The target was the transcription regulator PadR N-terminal domain-containing protein from Streptosporangiales.

Target sequence: MAPIRMTTSTIKVLEVLMDADSGDDMSVYGLDVVRKSSLGTGTVYPILSRLERIGWIRSHWDDSDTPGARRKFYALTGEGRAGIKEAFAARPGLVARRFAT

Starting nanobody, numbered sequentially along its chain: QVQLQESGGGLVQAGGSLRLSCTTSGFLDDFFNLSWFRQAPGEEREFVGRIAVLAGYTRYADSVKGRFTISRDNAKNTFYLQMNSLKTEDTAVYYCAALLLLNLKYYWGQGTQVTVSS

This is the structural model for those sequences.
């Protein structure tokens, strides 16, 4: 299973998803991913869409009664954690450095 | 196998500063994140701070925000905890930890004692 290239931008998005607080729901809003990754919305949201399509993350709409536009939050799945591990096992020790550009 | 080793601990007066180092046996870019934790006697180990390796995003526990800063030196395979304005409640054994990309396992150092005297 190698359904996504592990580009620098994808790894930055995954870093944010992996950095969710311990002991809490491992969820994060899309705009927080944009802010924390230092990437643009035009980069982050296509990556989140691809990760969801391949089953590596799940999303849920924020169901609060707060007026305004609804926000999606995202979390890694067990399949996502396994897929990340498998992708890096194919190129151990070089992946992060090689994908920096 | 990945090894982490802390250094730089010691005795310091309250209000003082100390810099801890964590040297890894591998390249820092092989990790998703690099973290510091601490454990005071009789307490559970608590999160101090973390840096995301590629994004550079940092996060700190509320108790240390504004006083502690994480940095790194890739050429030395070392990351740091700069501790300023130290308080007696910062007395603890400090541990570094790193999340390896290859297997998504955390690796831990052995700890270094920091003692803040009044």
């Amino acid at each position: 299973m190698a359904p996504i290239r592990m580009t620098t931008s994808t790894i930055k998005v995954l870093e944010v998803l992996m950095d969710a607080d311990s002991g809490d729901d491992m969820s994060v809003y899309g705009l927080d991913v944009v802010r924390k990754s230092s990437l643009g919305t035009g980069t982050v949201y296509p990556i989140l869409s691809r990760l969801e399509r391949i089953g590596w993350i799940r999303s849920h709409w924020d169901d609060s009664d707060t007026p305004g536009a609804r926000r999606k939050f995202y979390a890694l799945t067990g399949e996502g954690r396994a897929g990340i591990k498998e992708a890096f096992a194919a190129r151990p020790g070089l992946v992060a450095r090689r994908f920096a550009t | 196998q990945v090894q982490l080793q802390e250094s730089g601990g010691g005795l310091v007066q309250a209000g003082g500063s100390l810099r801890l180092s964590c040297t890894t046996s591998g390249f820092l870019d092989d990790f998703f994140n690099l973290s510091w934790f601490r454990q005071a006697p009789g307490e559970e180990r608590e999160f101090v701070g973390r840096i995301a390796v590629l994004a550079g995003y940092t996060r700190y526990a509320d108790s240390v925000k504004g006083r502690f800063t994480i940095s790194r030196d890739n050429a030395k395979n070392t990351f740091y905890l700069q501790m300023n304005s130290l308080k007696t409640e910062d007395t603890a054994v400090y541990y570094c930890a790193a999340l390896l990309l290859l297997n998504l396992k955390y690796y831990w150092g052995q700890g270094t004692q920091v003692t803040v005297s009044s």

Every structure and binding outcome described here is a prediction from a computed model, not a measurement.

## Variant 1: L54K

Against the target, the L54K variant was predicted to perform far worse than the starting nanobody, which remained the template. In the binder's CDR2, L54 had rested against target T8, I11 and K12, with its backbone hydrogen-bonded to target E15. The lysine variant had no reliable bound structure. A positive charge was probably ill suited to a site between the hydrophobic I11 and the positively charged K12.

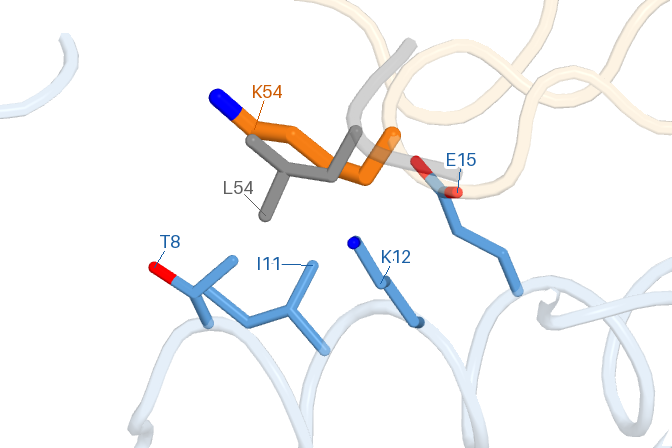
L54K beside target T8, I11, K12 and E15, with the old side chain in gray, the new one in orange and target residues in blue. In every panel, a dashed line is a polar contact in that particular model; a bond that most other predictions lack is treated as absent in the text.

## Variant 2: Y57R+L101K

The pair Y57R+L101K was a predicted regression from the template and was not kept. Binder Y57 in CDR2 had lain against target K36, and binder L101 in CDR3 against target F88. The model could not place the variant with confidence. Arginine may have repelled K36, and lysine may have spoiled a nonpolar contact with F88, but their effects could not be separated.

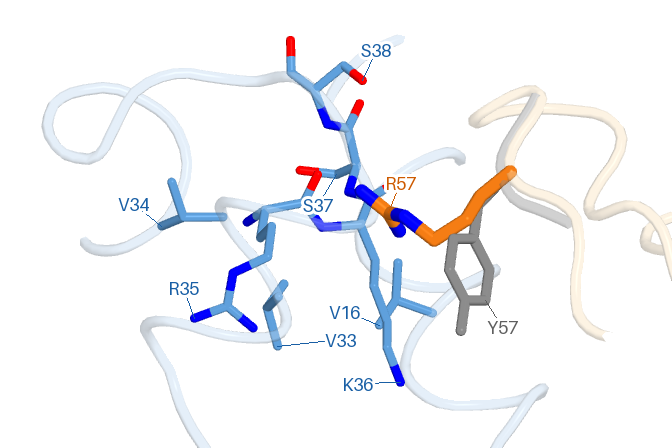
Y57R, with the variant laid onto the template's pose, near target V16 and the stretch from V33 to S38.

## Variant 3: R59K+L104D

R59K+L104D pushed predicted binding sharply downward, and the template stood. Binder R59 had formed a salt bridge with target D19, while binder L104 had nestled against target M18, R81 and I84. No dependable pose emerged. Lysine preserved the charge at 59 with a shorter reach, whereas aspartate brought a carboxylate to a largely nonpolar patch. Either could have contributed.

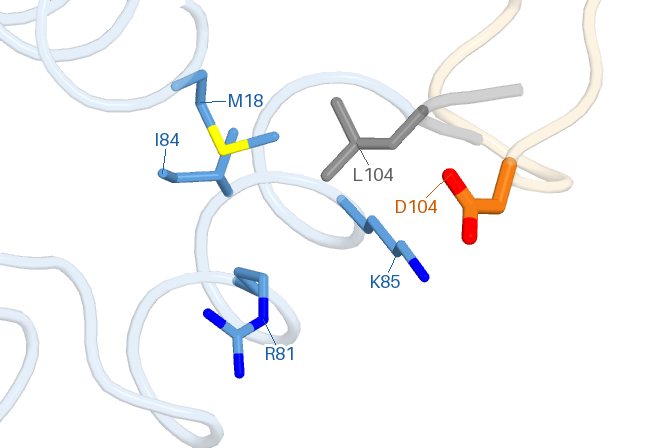
L104D among target M18, R81, I84 and K85.

## Variant 4: A55V+L102M

According to the structural model, A55V+L102M greatly decreased binding, and the pair was dropped. Binder A55 had sat against target K12 and S37, its backbone hydrogen-bonded to target E15, and binder L102 had touched target P92. The new arrangement was uncertain. Branched valine may have disturbed the CDR2 backbone near E15, although the methionine in CDR3 could also have been responsible.

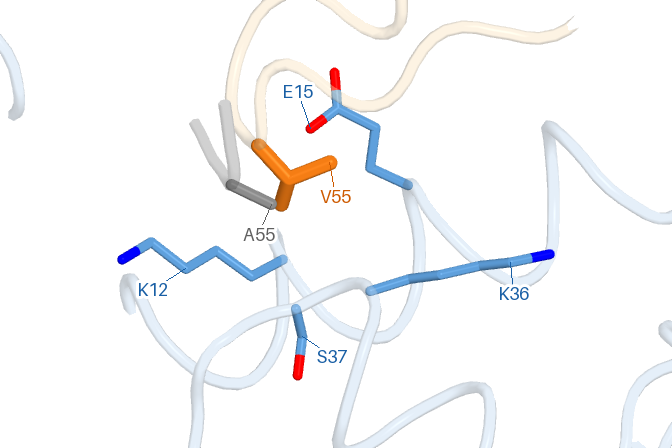
A55V with target K12, E15, K36 and S37.

## Variant 5: A52R

The A52R variant was expected to bind far less well than the template, which was retained. The small A52 of CDR2 had packed directly against target E15. Arginine might seem a natural partner for that glutamate, yet it yielded no credible complex. Lack of room was the likely reason, since opposite charges help only when the side chain carrying one of them fits.

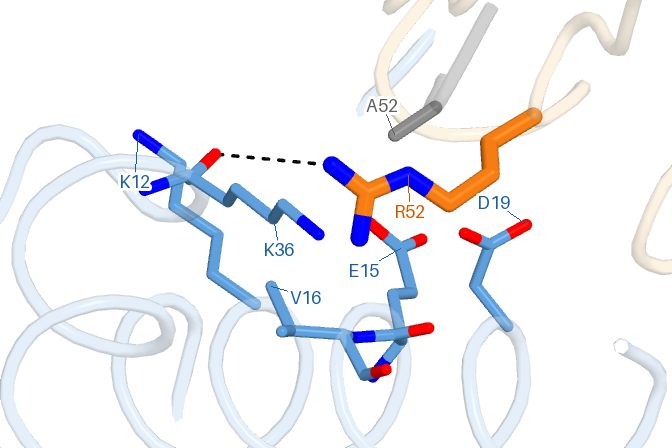
A52R facing target K12, E15, V16, D19 and K36.

## Variant 6: Y57F

Y57F was a predicted improvement and became the new template. Binder Y57 had leaned on target K36 alone, whereas F57 also met target E15, V16 and D19. Removing the hydroxyl apparently let the ring settle more fully against the helix bearing those residues. The gain came even though binder F32 lost contact with target I84, and binder L104 with target M18.

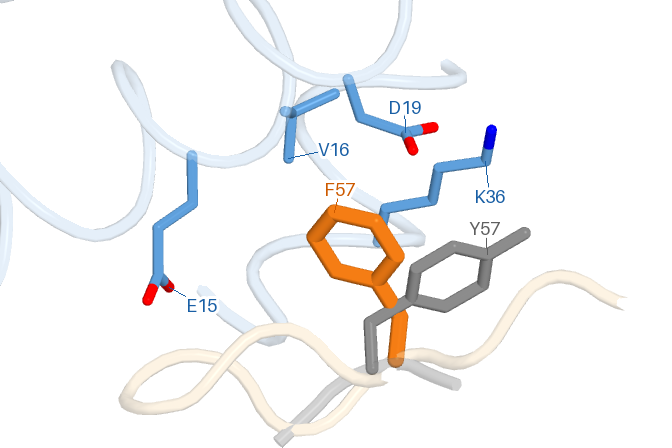
Y57F against target E15, V16, D19 and K36.

## Variant 7: L99M

L99M left computed binding about where it was and was not adopted. Binder L99 in CDR3 had only grazed target M18, and methionine did the same. Exchanging one hydrophobic side chain for another of similar size seemed to matter little at so marginal a contact.

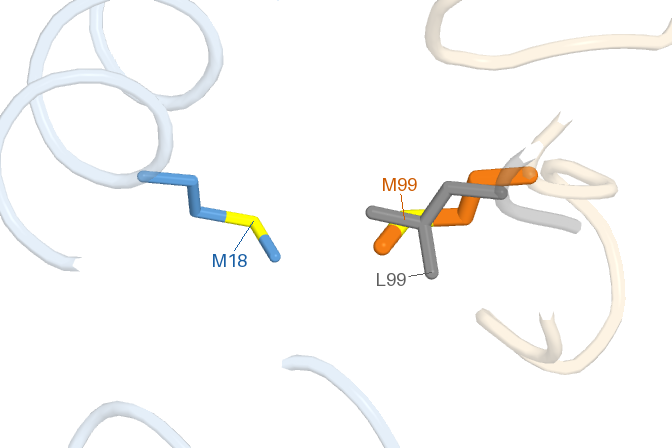
L99M next to target M18.

## Variant 8: L99I

In the model, L99I decreased binding, so leucine stayed. The binder's light touch on target M18 gave way to no persistent contact. That small loss hardly explained the result. Isoleucine branches closer to the backbone than either leucine or the tolerated methionine, so it may have altered the shape of CDR3.

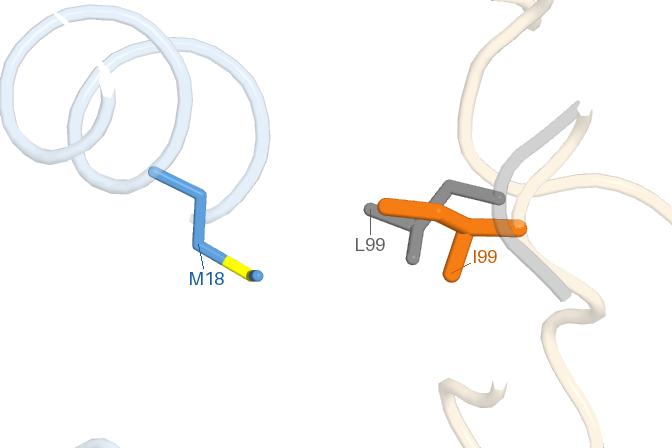
L99I shown with target M18.

## Variant 9: V53T+A55F

The V53T+A55F variant performed far worse than the template in the prediction and was set aside. Binder V53 had made a backbone hydrogen bond to target E15, but T53 lay against target F99 instead. Binder F55 kept alanine's contact with target K12 and its backbone bond to E15, and added target T8 and I11.

The whole pose shifted. Binder F31 reached target M18 and F88, and binder N33 hydrogen-bonded to target D19, while binder F32 left target L14, E15 and M18. The new contacts evidently did not make up for the arrangement they displaced.

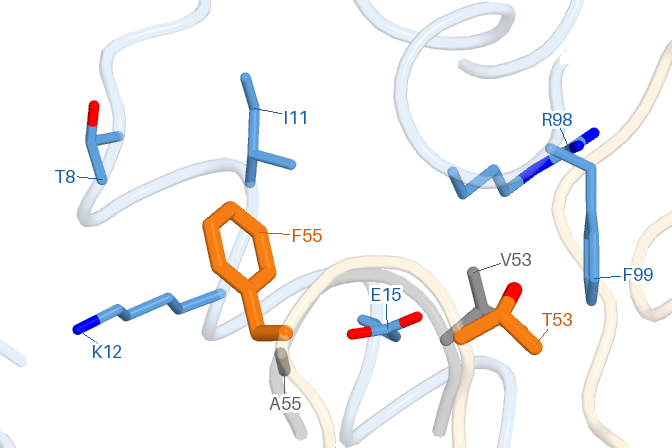
V53T+A55F, with the old binder laid onto the new pose, near target T8, I11, K12, E15, R98 and F99.

## Variant 10: D30R+R59Y

D30R+R59Y marked a large computed regression and was not carried forward. Both binder positions had held salt bridges, D30 in CDR1 with target R98 and R59 with target D19, although R59 also lay close to the like charge of target K36. The variant could not be positioned reliably. Reversing one charge and removing the other presumably sacrificed both pairings.

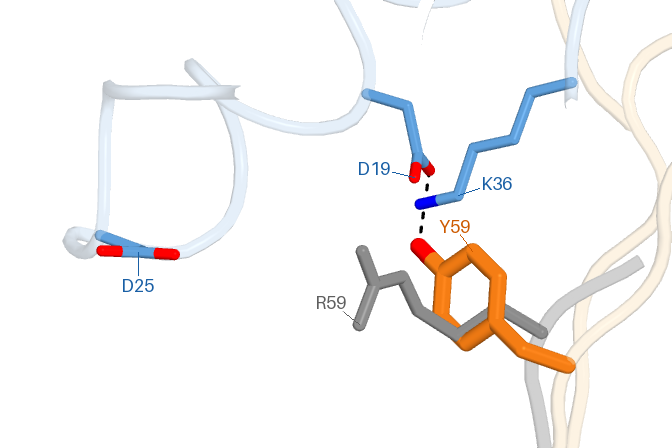
R59Y near target D19, D25 and K36.

## Variant 11: L54I

L54I moved predicted binding downward, leaving the template unchanged. Isoleucine kept the contacts with target I11 and K12 and the backbone bond to target E15, but traded packing against target T8 for packing against E15. Binder F32 meanwhile exchanged target L14 for I84. Because the two side chains are isomers, the loss suggested that this site sensed shape as well as hydrophobicity.

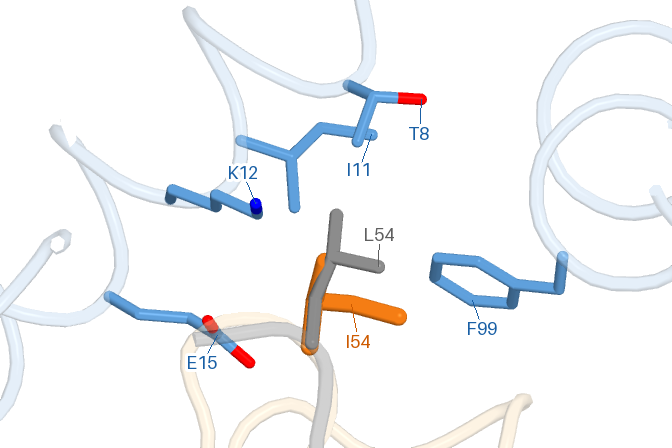
L54I with target T8, I11, K12, E15 and F99.

## Variant 12: F32H+N103D

According to the model, F32H+N103D severely weakened binding, and neither mutation was kept. Binder F32 in CDR1 had covered target L14, E15 and M18, while binder N103 in CDR3 had merely brushed target K85. No trustworthy structure resulted. Placing polar histidine on a mostly hydrophobic surface was a plausible cause, but a cost from the added aspartate could not be excluded.

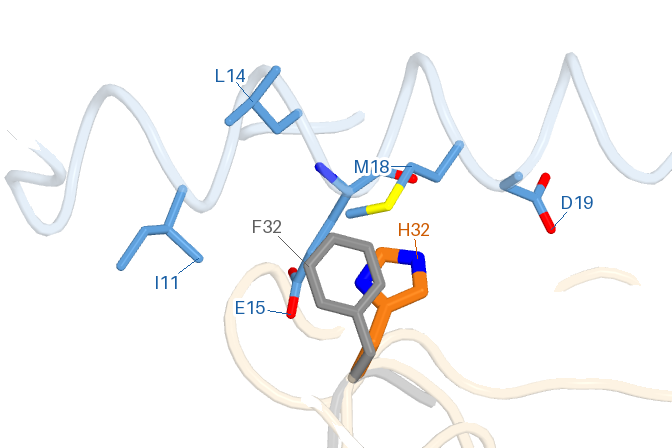
F32H beside target I11, L14, E15, M18 and D19.

## Variant 13: D30E+F57Y

Against the target, D30E+F57Y was predicted to perform worse than the template and was discarded. Binder E30 failed to maintain aspartate's salt bridge with target R98, despite having the same charge. Binder Y57 still touched target V16, D19 and K36 and gained a hydrogen bond to D19, but lost the packing against target E15. This agreed with the earlier preference for phenylalanine, leaving the share of D30E unknown.

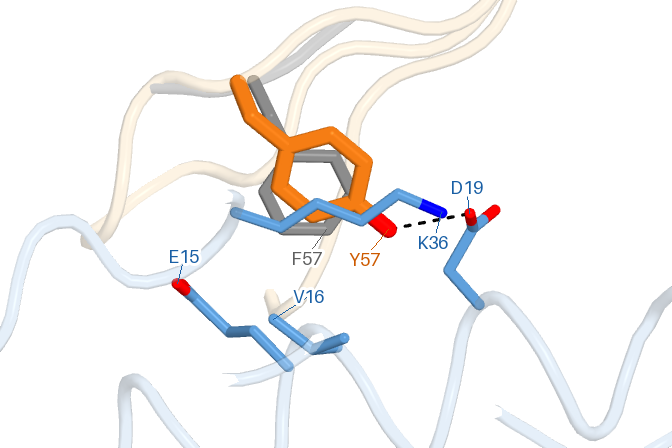
F57Y alongside target E15, V16, D19 and K36.

## Variant 14: L54I+F57Y

L54I+F57Y amounted to a steep predicted decline, and the template held. Binder I54 again lost target T8, and binder Y57 again gave up target E15 while hydrogen-bonding to D19. Binder A52 also lost E15, and binder F32 moved from target L14 to I84. Isoleucine and tyrosine had each been the poorer residue in a single comparison, and their costs appeared to accumulate.

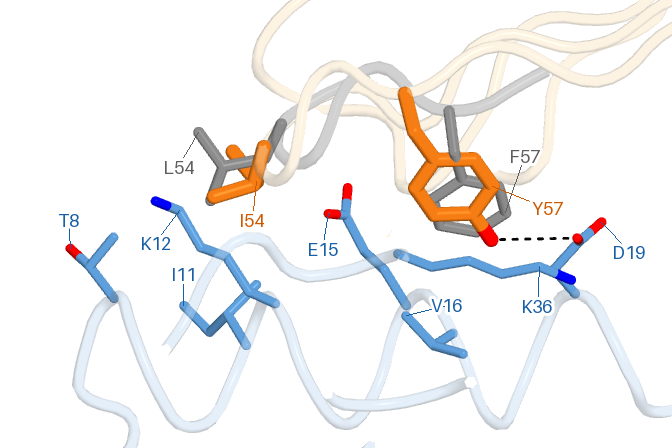
L54I+F57Y with target T8, I11, K12, E15, V16, D19 and K36.

## Variant 15: F57G+R59H

F57G+R59H drove modelled binding far down and was rejected. Glycine removed the binder ring that had spanned target E15, V16, D19 and K36. Histidine, shorter than arginine and mostly neutral, was unlikely to sustain the salt bridge to target D19. With no convincing pose to examine, the damage could not be assigned to either mutation.

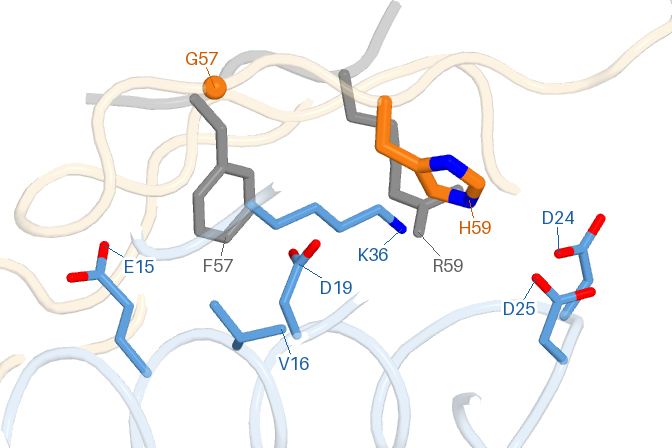
F57G+R59H near target E15, V16, D19, D24, D25 and K36.

## Variant 16: D30Y+N33Y

The structural model indicated that D30Y+N33Y increased binding, and this variant became the template. In CDR1, Y30 replaced the salt bridge to target R98 with packing against R98 and target F99. Binder N33 had lacked a lasting partner, whereas Y33 lay against target E15, M18 and D19 and hydrogen-bonded to the backbone of E15 and D19. Binder F32 gained target I11, and binder L54 lost target T8. The larger rings probably filled unused space, though neither mutation was tested alone.

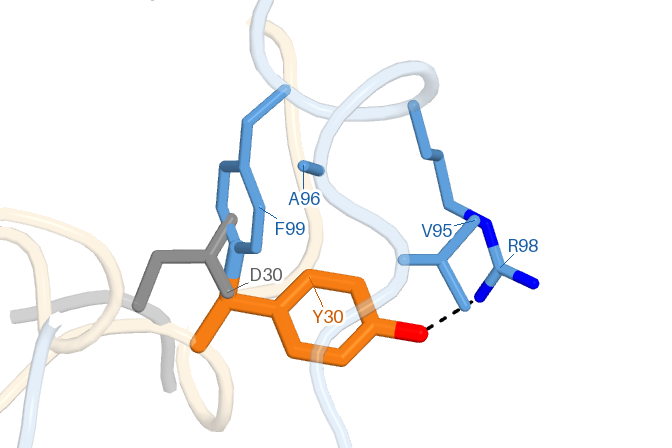
D30Y beside target V95, A96, R98 and F99.

## Variant 17: L101M

The L101M variant was predicted to perform on par with the template and did not replace it. Binder L101 had contacted target F88, and the flexible methionine extended to target I11 and R98 as well. The wider reach brought no clear benefit, perhaps because ordering a mobile side chain offset the extra packing.

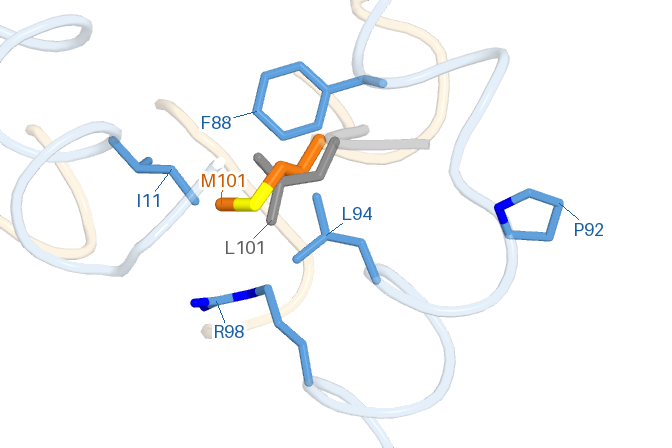
L101M among target I11, F88, P92, L94 and R98.

## Variant 18: F32L+L101M

F32L+L101M registered as a computed improvement, and both mutations entered the template. Binder L32 retained target E15, M18 and F88 but gave up phenylalanine's contacts with I11 and L14. Binder M101 added target L94 to F88, and binder L104 regained target M18. Since L101M alone had been neutral, the gain pointed to F32L, by itself or together with methionine. A smaller residue at 32 may have allowed CDR3 to seat better.

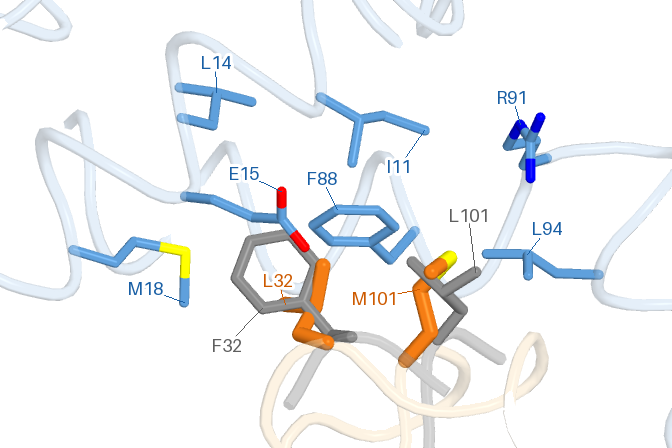
F32L+L101M with target I11, L14, E15, M18, F88, R91 and L94.

## Variant 19: Y33I

Y33I sent predicted binding steeply downward, so tyrosine was retained. Binder I33 still touched target M18 and D19, but lost the packing against target E15 and the hydrogen bonds to the target backbone. Nearby, binder R50 traded its hydrogen bond to target S22 for one to the backbone of D19, and binder R59 stopped packing against D19. New contacts from binder F27 to target R98 and binder Y30 to target V95 did not compensate. Tyrosine's reach and hydroxyl probably both mattered.

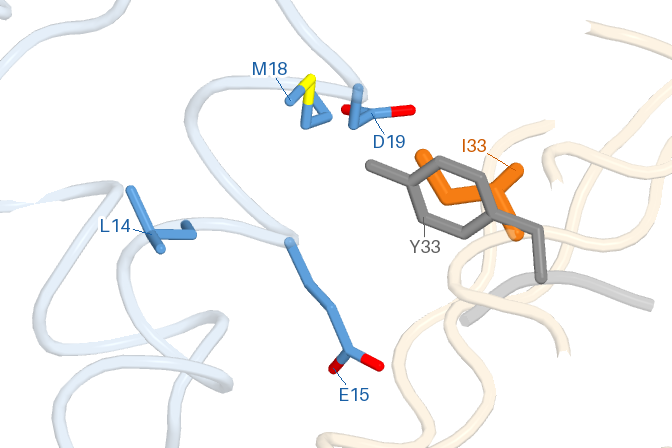
Y33I facing target L14, E15, M18 and D19.

## The final design

The best design was variant 18, which carried D30Y+F32L+N33Y+Y57F+L101M. It was predicted to bind far better than the starting nanobody, and its interface was modelled with confidence.

Final sequence: QVQLQESGGGLVQAGGSLRLSCTTSGFLDYFLYLSWFRQAPGEEREFVGRIAVLAGFTRYADSVKGRFTISRDNAKNTFYLQMNSLKTEDTAVYYCAALLMLNLKYYWGQGTQVTVSS

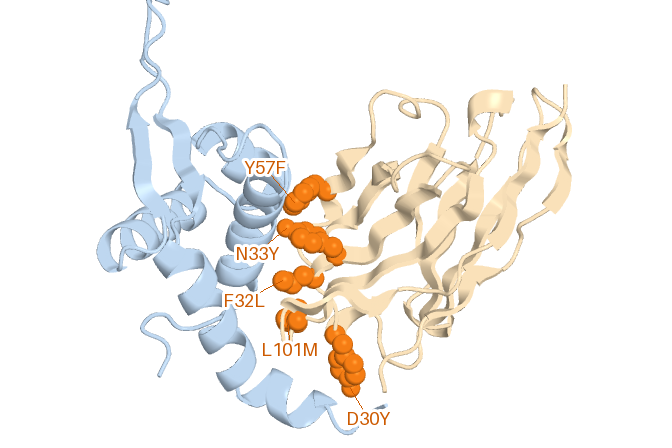
The final complex, with the target in pale blue, the binder in pale orange and the side chains that differ from the start as orange spheres.

## What the target favored

The predictions favored a close fit along the target helix running through I11, K12, E15, M18 and D19. In the binder's CDR2, this meant backbone hydrogen bonds from residues 53 to 55 to target E15, small alanines at 52 and 55, leucine at 54 and phenylalanine at 57. Binder R50 and R59 supplied salt bridges to target D19.

In CDR1, the preferred residues were leucine at 32 and a tyrosine at 33 able to reach the target backbone. Binder Y30 rested on target R97 in the final model, so its exact partner was less certain. In CDR3, hydrophobic M101, L102 and L104 together covered target M18, I84, F88 and L94.

The predictions disfavored arginine at binder position 52, lysine at 54, tyrosine at 57, and isoleucine at 33, 54 or 99. Variants that enlarged A55, replaced R59 or put charges into CDR3 also fared poorly, although that evidence came only from paired mutations.